Scientist: The target is ribosome-associated translation inhibitor RaiA: MQINLKTTNIQITPQTRDYAERKVNSLEKFILGMDESVQAWVELEKTTNHHQKGDIYRAEIQIRIPHYNRGARAEATHESLNEAIDDAHDEMKIELEKIKDKKISLARRGARLFKKFIPFLK

The starting antibody Fv, numbered sequentially along each chain, is: VH: EVQLVQSGAEVKKPGSSVKVSCKASGGTISNAEVSWVRQAPGQGLEWMGGITPNLARINYAQKFQGRVTITADESTSTAYMELSSLRSEDTAVYYCARQLTLGNREVSWGQGTLVTVSS VL: NFMLTQPHSVSESPGKTVTISCTRSSGKIIEFSVYWYQQRPGSAPTTVIYRGNNRPSGVPDRFSGSIDSSSNSASLTISGLKTEDEADYYCQSSTQSGSYWVFGGGTKLTVL

The two are predicted to dock like this:
């Protein structure tokens, strides 16, 4: 999976970058029709100062599946950047599984994959 | 900067439908979430639903499920919200709000569309 | 679903600092992004804070956002208060997937 990682208001170590990329790559198995066109965008951010507890971190993952005109987005914040990454990963897994289940349902109705998805999601 | 231009004010009878448009200029809606938010006179902001075309995702607030339909025409960079079975309590200003799904995640607002449901 | 609770009104003198709270009813507010909107009478909302403490271009740095996990609340702080800051202020958050938005009830700021 091609991963586009951005940092905002933070400098991360190579180890943290590697951790984030490994977590995102582990999502490939939940992507129906995974191929080289699938892209992920990851944002790691230091957000609001916590009045009594130091820094708050945000992790966001967006995955696009161009050949199905599909995608998912998940974000999480936490006092620990690695926990924010874990929570965003876990939410993204849930979102990717929803996409897979909806696609299976449309296939059972004999619907066209690409054009039928958008109206059905109304 | 993206500007959101909404369709003009409407006066509707109870039981009818209204369809409000929201056109983005200086940007696209394909890589954005467009939400619809209404505000009754003297009241707060109320989220109705949203569409994210690149994710093929549409969500509705439970209160409006079954009465609201949100669509997008990516070729004209225009989102639509249709509210059916109108009642006098649907009298409100209807706003669209746009947030990029990537990059700067700030929210831009349309000018609002007054819908008056006269009984 | 969850609720965001704001005080109905706050007031303060010009040049002073005001804080507007936004308390989340369920789940830990620290785990979610919070947005703040300003609405002057007769106008559309405008964004003053996005994703915790980010300001759009043109929003003065006297506007700031913060999180307090002990009270499970977010706060908008406006320092150096000006009469032009008199408006309604709304907090907003969403689910981690962005599947729905919730607004606070709004706070009327009066500058005396």
């Amino acid at each position: 999976m091609q991963i586009n990682l951005k940092t905002t208001n933070i400098q991360i170590t190579p180890q943290t970058r590697d951790y984030a990329e490994r977590k995102v790559n582990s999502l490939e198995k939940f992507i129906l029709g995974m191929d080289e066109s699938v892209q992920a965008w990851v944002e790691l951010e230091k957000t609001t100062n916590h009045h009594q507890k130091g820094d708050i971190y945000r992790a966001e993952i967006q995955i696009r599946i161009p050949h199905y005109n599909r995608g998912a987005r998940a974000e999480a914040t936490h006092e620990s950047l690695n926990e924010a990454i874990d929570d965003a990963h876990d939410e993204m897994k849930i979102e990717l599984e929803k996409i897979k289940d909806k696609k299976i349902s449309l296939a059972r109705r004999g619907a066209r994959l690409f054009k039928k998805f958008i109206p059905f999601l109304k | 900067e993206v500007q959101l231009v909404q369709s003009g004010a409407e006066v509707k009878k109870p039981g009818s439908s209204v369809k409000v448009s929201c056109k983005a200029s200086g940007g696209t809606i394909s890589n954005a979430e467009v939400s619809w938010v209404r505000q009754a006179p003297g009241q707060g902001l109320e989220w109705m639903g949203g569409i994210t075309p690149n994710l093929a995702r549409i969500n509705y607030a439970q209160k409006f499920q079954g009465r609201v339909t949100i669509t997008a025409d990516e070729s004209t960079s225009t989102a639509y919200m249709e509210l059916s079975s109108l009642r006098s309590e649907d009298t409100a200003v209807y706003y669209c709000a746009r947030q990029l799904t990537l990059g700067n995640r700030e929210v831009s607002w349309g000018q609002g569309t007054l819908v008056t449901v006269s009984s | 679903n969850f609720m965001l609770t704001q005080p109905h009104s706050v007031s303060e003198s010009p040049g002073k600092t005001v804080t507007i709270s936004c308390t989340r009813s369920s789940g830990k507010i620290i785990e979610f992004s919070v947005y703040w909107y300003q609405q002057r009478p007769g106008s559309a909302p405008t964004t003053v804070i996005y994703r915790g403490n980010n300001r759009p271009s043109g929003v003065p740095d006297r506007f700031s956002g913060s999180i307090d996990s002990s009270s499970n609340s977010a706060s908008l702080t406006i320092s150096g208060l000006k009469t032009e800051d008199e408006a309604d202020y709304y907090c907003q958050s969403s689910t981690q997937s962005g599947s729905y938005w919730v607004f606070g009830g709004g706070t009327k700021l009066t500058v005396l």

Colleague: All structures and binding outcomes here are computer predictions, not measurements.

Scientist: The first step is VH L55S+I58W+G103D. VH Leu55 rests against target Gln62, Gly71 and Ala72, while the other two make no steady contact. Does this weaken the interaction?

Colleague: Yes, the predicted interaction is far weaker, with no reliable pose. Losing leucine's nonpolar surface may matter, but the three effects can't be separated.

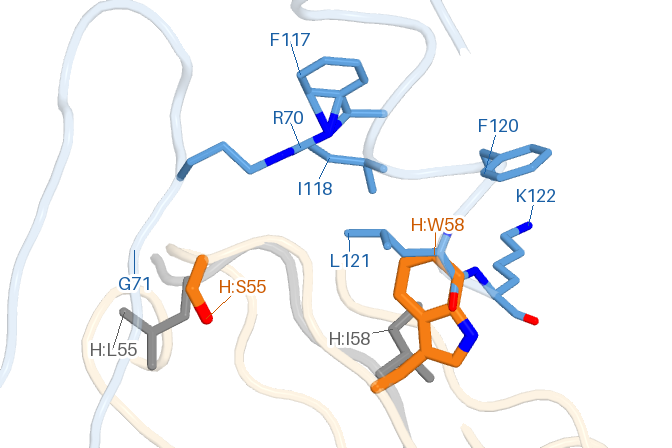
VH L55S+I58W on the earlier pose near target Arg70, Gly71 and Phe120, with old side chains gray, new ones orange and target residues blue. Only one of the repeated predictions is pictured each time, with dashes for its possible hydrogen bonds; the text follows the consensus of the predictions, so the two can differ.

Scientist: VL Ser97 lies against target Glu91 and Glu95. Which way does S97V shift affinity?

Colleague: Downward, by prediction, and the binding pose is uncertain. A branched, nonpolar side chain probably suits this acidic patch less than a small hydroxyl.

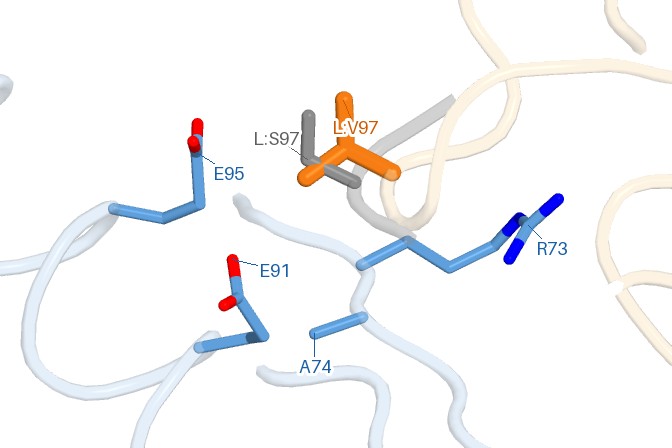
VL S97V with target Arg73, Glu91 and Glu95.

Scientist: VH Ala56 touches target Arg70, VL Phe32's backbone bonds to target Thr77, and VL Gln96 pairs backbones with target Glu75 and touches Glu91. Does VH A56G + VL F32H+Q96G enhance binding?

Colleague: No, predicted binding is essentially unaltered, so the starting design stays. All three new residues only graze the target, but VH Leu55 gains a backbone hydrogen bond with target Gly71, which may compensate.

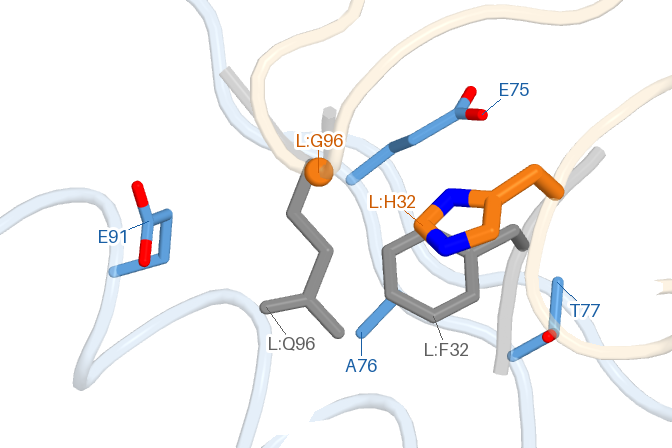
VL Q96G+F32H with target Glu75, Thr77 and Glu91.

Scientist: VH P53T+L55E + VL S33D replaces a proline with no steady contact, the leucine on target Gly71, and a serine hydrogen-bonded to target Glu75. Tighter or looser?

Colleague: Far looser in the prediction, without a dependable pose. An aspartate facing target Glu75 could be repelled, and the leucine is lost again, though neither cause is isolated.

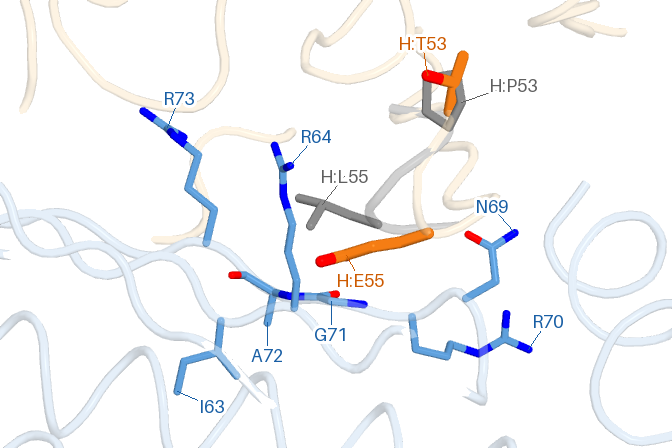
VH L55E+P53T on the earlier pose near target Arg64, Gly71 and Ala72.

Scientist: VH Asn54 leans on target Arg64. Does N54I weaken the interaction?

Colleague: No, it is predicted to tighten greatly, making this the best design so far. VH Ile54 still meets Arg64, and VH Leu55 gains the backbone bond with target Gly71. Isoleucine plausibly fits the hydrocarbon stem of arginine better and steadies the loop.

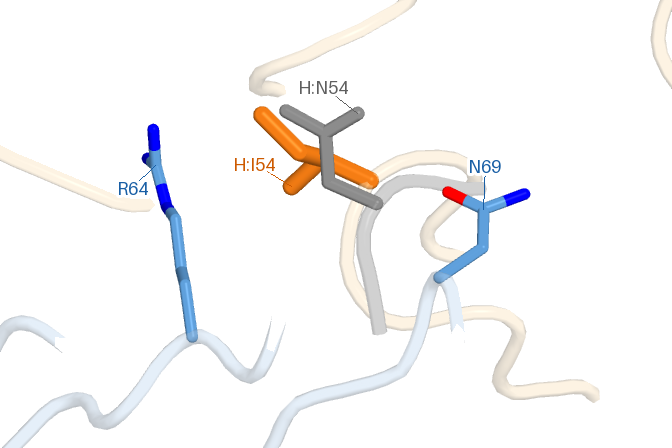
VH N54I with target Arg64 and Asn69.

Scientist: VL Ile30 contacts target Ile56 and Glu79, and its backbone bonds to Thr77. Where does I30E move affinity?

Colleague: Predicted affinity drops sharply. The pose shifts, VL Glu30 meets target Thr47, Thr48 and Ile56, and VL Glu31 loses its backbone pairing with target Thr77. A carboxylate is probably ill suited between a nonpolar residue and another acid.

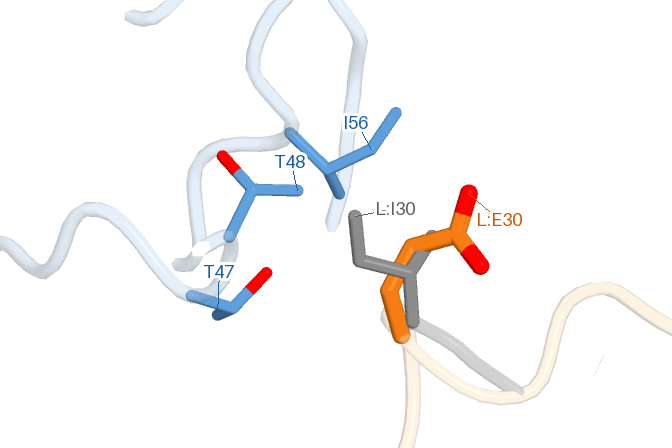
VL I30E with target Thr47, Thr48 and Ile56, the old binder overlaid on the new pose.

Scientist: VH Ile54 sits against target Arg64. Is binding enhanced by I54D?

Colleague: No, modelled binding is diminished. Aspartate still touches Arg64 in a shifted pose, but forms no salt bridge. Nonpolar contact seems more useful here than opposite charge.

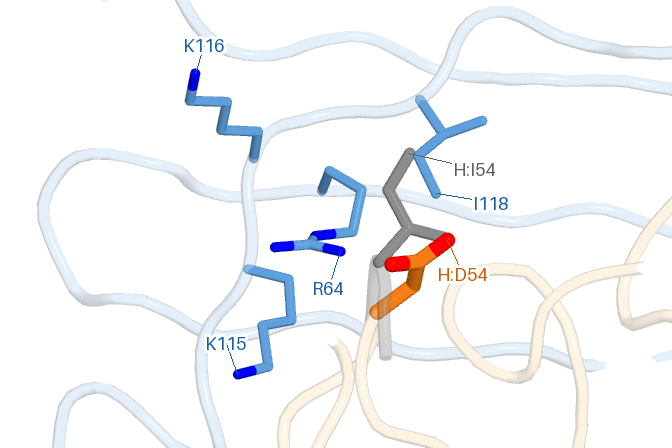
VH I54D with target Arg64, Lys115 and Lys116.

Scientist: VH I54N + VL I30K+E31F changes the isoleucines on target Arg64 and Ile56, plus the glutamate pairing backbones with target Thr77 near Asp87. Does it bind more tightly or more loosely?

Colleague: Much more loosely, the prediction says. VL Lys30 gains a salt bridge with target Glu79, while VL Phe31 touches target Thr77 and His78 but loses the backbone pairing. Undoing the favorable VH Ile54 likely explains part of the loss.

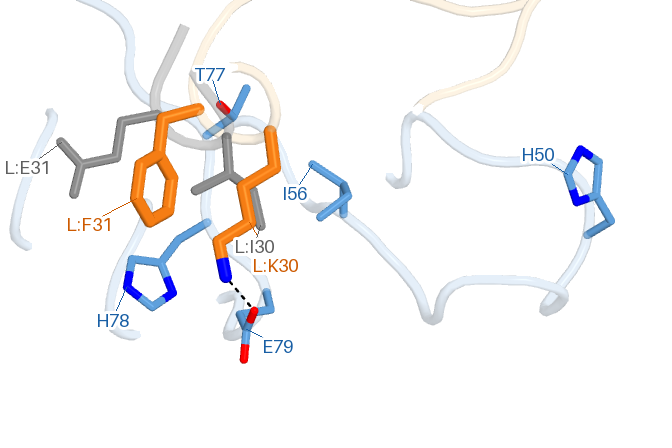
VL I30K+E31F with target Ile56, Thr77, His78 and Glu79.

Scientist: VH Leu55 and VL Glu31 pair backbones with target Gly71 and Thr77, and VL Arg51 forms a salt bridge with target Glu45 beside Arg58. Does VH L55Q + VL E31H+R51T weaken the interaction?

Colleague: Yes, the computed weakening is large. The new residues touch target Ala72, His78 and Arg58 respectively, but both pairings and that bridge disappear. Any of these losses could contribute.

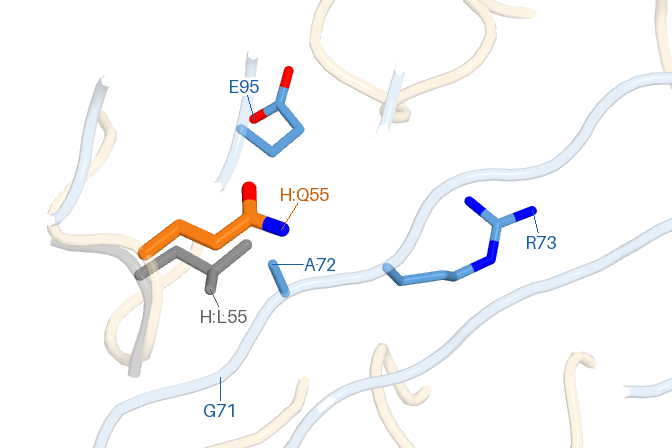
VH L55Q with target Gly71, Ala72 and Arg73, the old binder overlaid on the new pose.

Scientist: VL Asn53 rests on target Thr48. In which direction does N53Q shift affinity?

Colleague: Upward, as modelled, so it joins VH N54I in the best design so far. Glutamine keeps that contact and hydrogen-bonds to the backbone of target Asn49, probably thanks to the reach of its extra methylene.

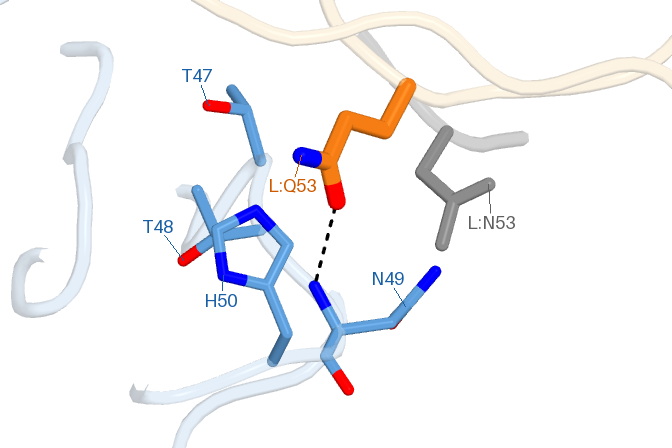
VL N53Q with target Thr48 and Asn49.

Scientist: Back at VL Ser97, against target Glu91 and Glu95, does S97Y enhance binding?

Colleague: No, expected binding is greatly diminished. Tyrosine lies on target Glu91 and Ile94, and neighboring VL Gln96 loses its hold on target Glu75 and Glu91. Together with valine, this suggests little tolerance for bulk.

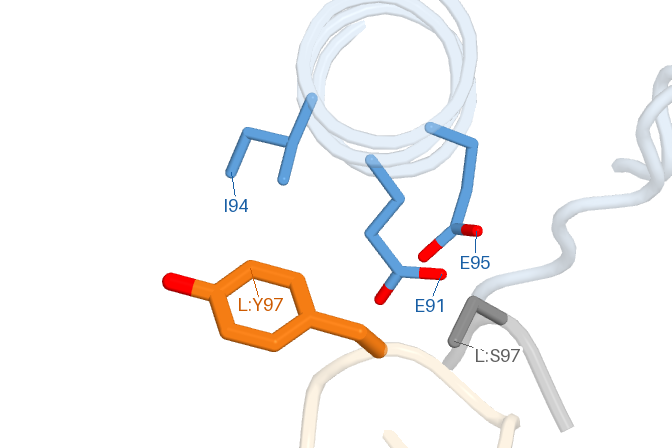
VL S97Y with target Glu91, Ile94 and Glu95, the old binder overlaid on the new pose.

Scientist: The backbone of VH Thr101 bonds to target Gln62. Is T101Y tighter or looser than the best design so far?

Colleague: It is predicted to be far looser. In a different pose, tyrosine contacts target Ala72 and Arg73 and bonds to the latter's backbone. The ring may not fit the original arrangement.

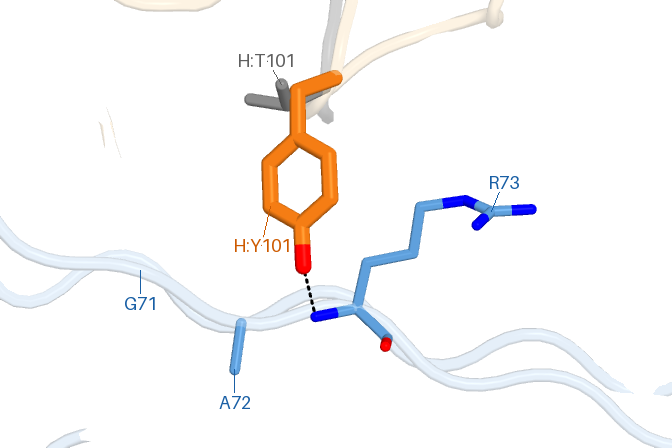
VH T101Y with target Gly71, Ala72 and Arg73, the old binder overlaid on the new pose.

Scientist: VH Leu102 touches target Trp41 and Gln62, VL Gln96 meets target Glu75 and Glu91, and VL Trp101 has no steady contact. Does VH L102W + VL Q96F+W101Q weaken the interaction?

Colleague: No, the modelled interaction tightens, and all three replacements carry forward. VH Trp102 spreads across target Lys6, Trp41, Val42 and Glu43. VL Phe96 keeps the backbone pairing with target Glu75 and covers Ala76 and Glu91. VH Arg105 gains a salt bridge with target Glu43, while VH Leu55 loses some packing. Broad rings may cover these strands better, but no single replacement can take the credit.

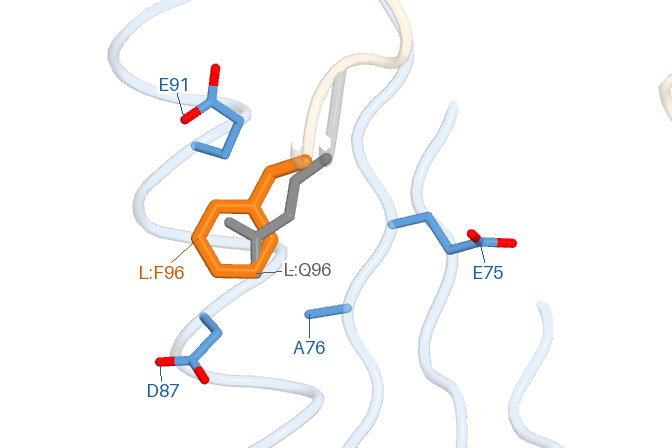
VL Q96F with target Glu75, Ala76 and Glu91.

Scientist: VH Ala56 now touches target Asn69. Which way does A56H move affinity?

Colleague: Neither way; predicted affinity is about the same, so alanine stays. Histidine hydrogen-bonds to target Asn69 and reaches Arg70 and Phe120. The contacts don't explain why nothing is gained.

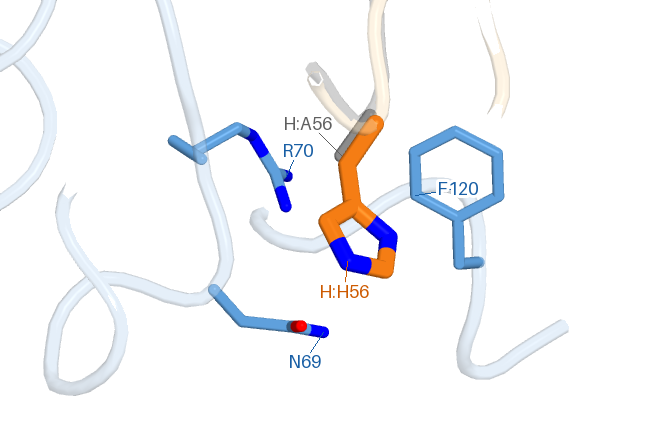
VH A56H with target Asn69, Arg70 and Phe120.

Scientist: VL Glu31 pairs backbones with target Thr77 but sits near the like charge of Asp87. Is binding enhanced by E31R?

Colleague: No, computed binding is essentially unaltered, and glutamate stays. Arginine keeps the pairing and adds a salt bridge with target Asp87, so the backbone may matter more here than charge.

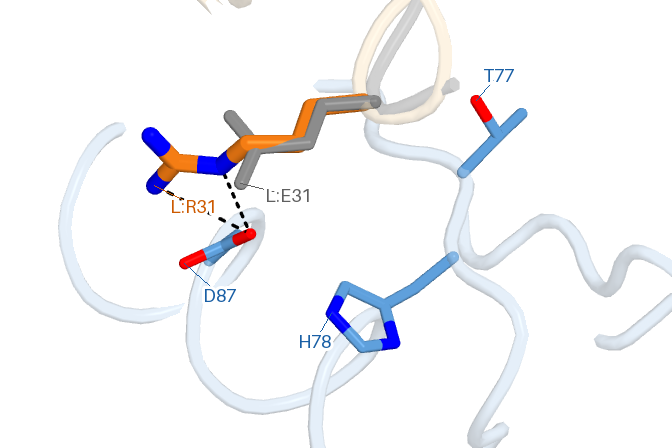
VL E31R with target Thr77, His78 and Asp87.

Scientist: VL Gly98 only brushes target Arg73. Does G98R bind more tightly or more loosely?

Colleague: More loosely, by prediction. Arginine forms a salt bridge with target Glu75 but approaches the positive Arg73. Repulsion, or losing glycine's flexibility, may outweigh the new bonds here and elsewhere.

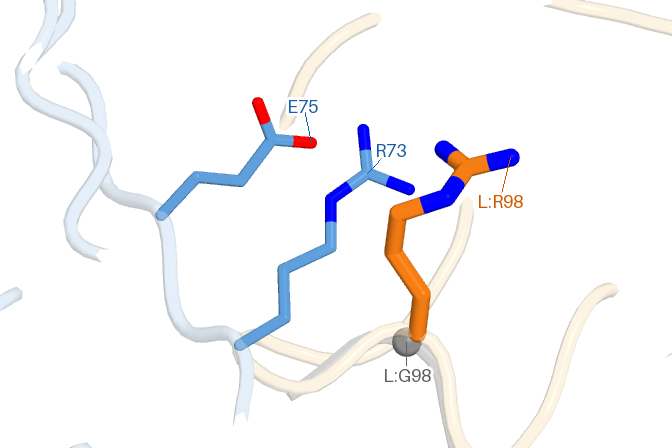
VL G98R with target Arg73 and Glu75.

Scientist: Which design ranks best overall?

Colleague: The one carrying VH N54I+L102W and VL N53Q+Q96F+W101Q, predicted to bind far better than the start, with a confidently modelled interface: VH: EVQLVQSGAEVKKPGSSVKVSCKASGGTISNAEVSWVRQAPGQGLEWMGGITPILARINYAQKFQGRVTITADESTSTAYMELSSLRSEDTAVYYCARQLTWGNREVSWGQGTLVTVSS VL: NFMLTQPHSVSESPGKTVTISCTRSSGKIIEFSVYWYQQRPGSAPTTVIYRGQNRPSGVPDRFSGSIDSSSNSASLTISGLKTEDEADYYCQSSTFSGSYQVFGGGTKLTVL

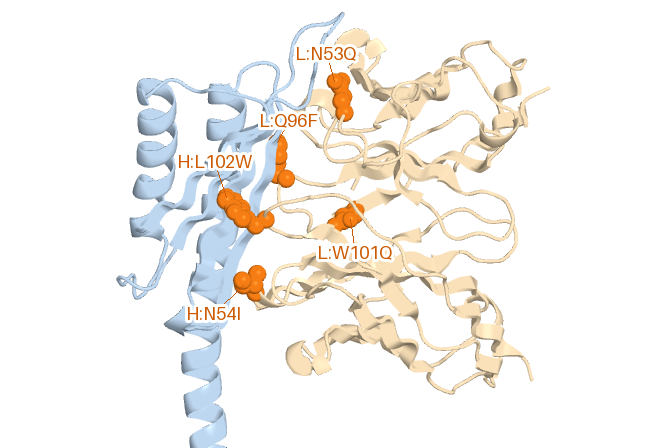
The whole final complex, target pale blue and binder pale orange, with side chains that differ from the start as orange spheres.

Scientist: What does this target want from a binder?

Colleague: The predictions favor backbone pairing with its strands, from VH Leu55, VL Phe96 and VL Glu31 to target Gly71, Glu75 and Thr77 respectively. Around those bonds they favor nonpolar side chains, with VH Ile54 on target Arg64 and VL Ile30 on target Ile56, and a longer amide, VL Gln53, by target Thr48. Aromatic VH Trp102 and VL Phe96 are supported only as a set with VL Gln101. VH Arg105 meets the target's acidic Glu43 and Glu60, though no step tests it.

VH position 56 tolerates histidine and VL position 31 arginine. The predictions disfavor acids at VH 54 and VL 30, and larger side chains in place of VH Thr101, VL Ser97 and VL Gly98, even when they add a hydrogen bond or salt bridge.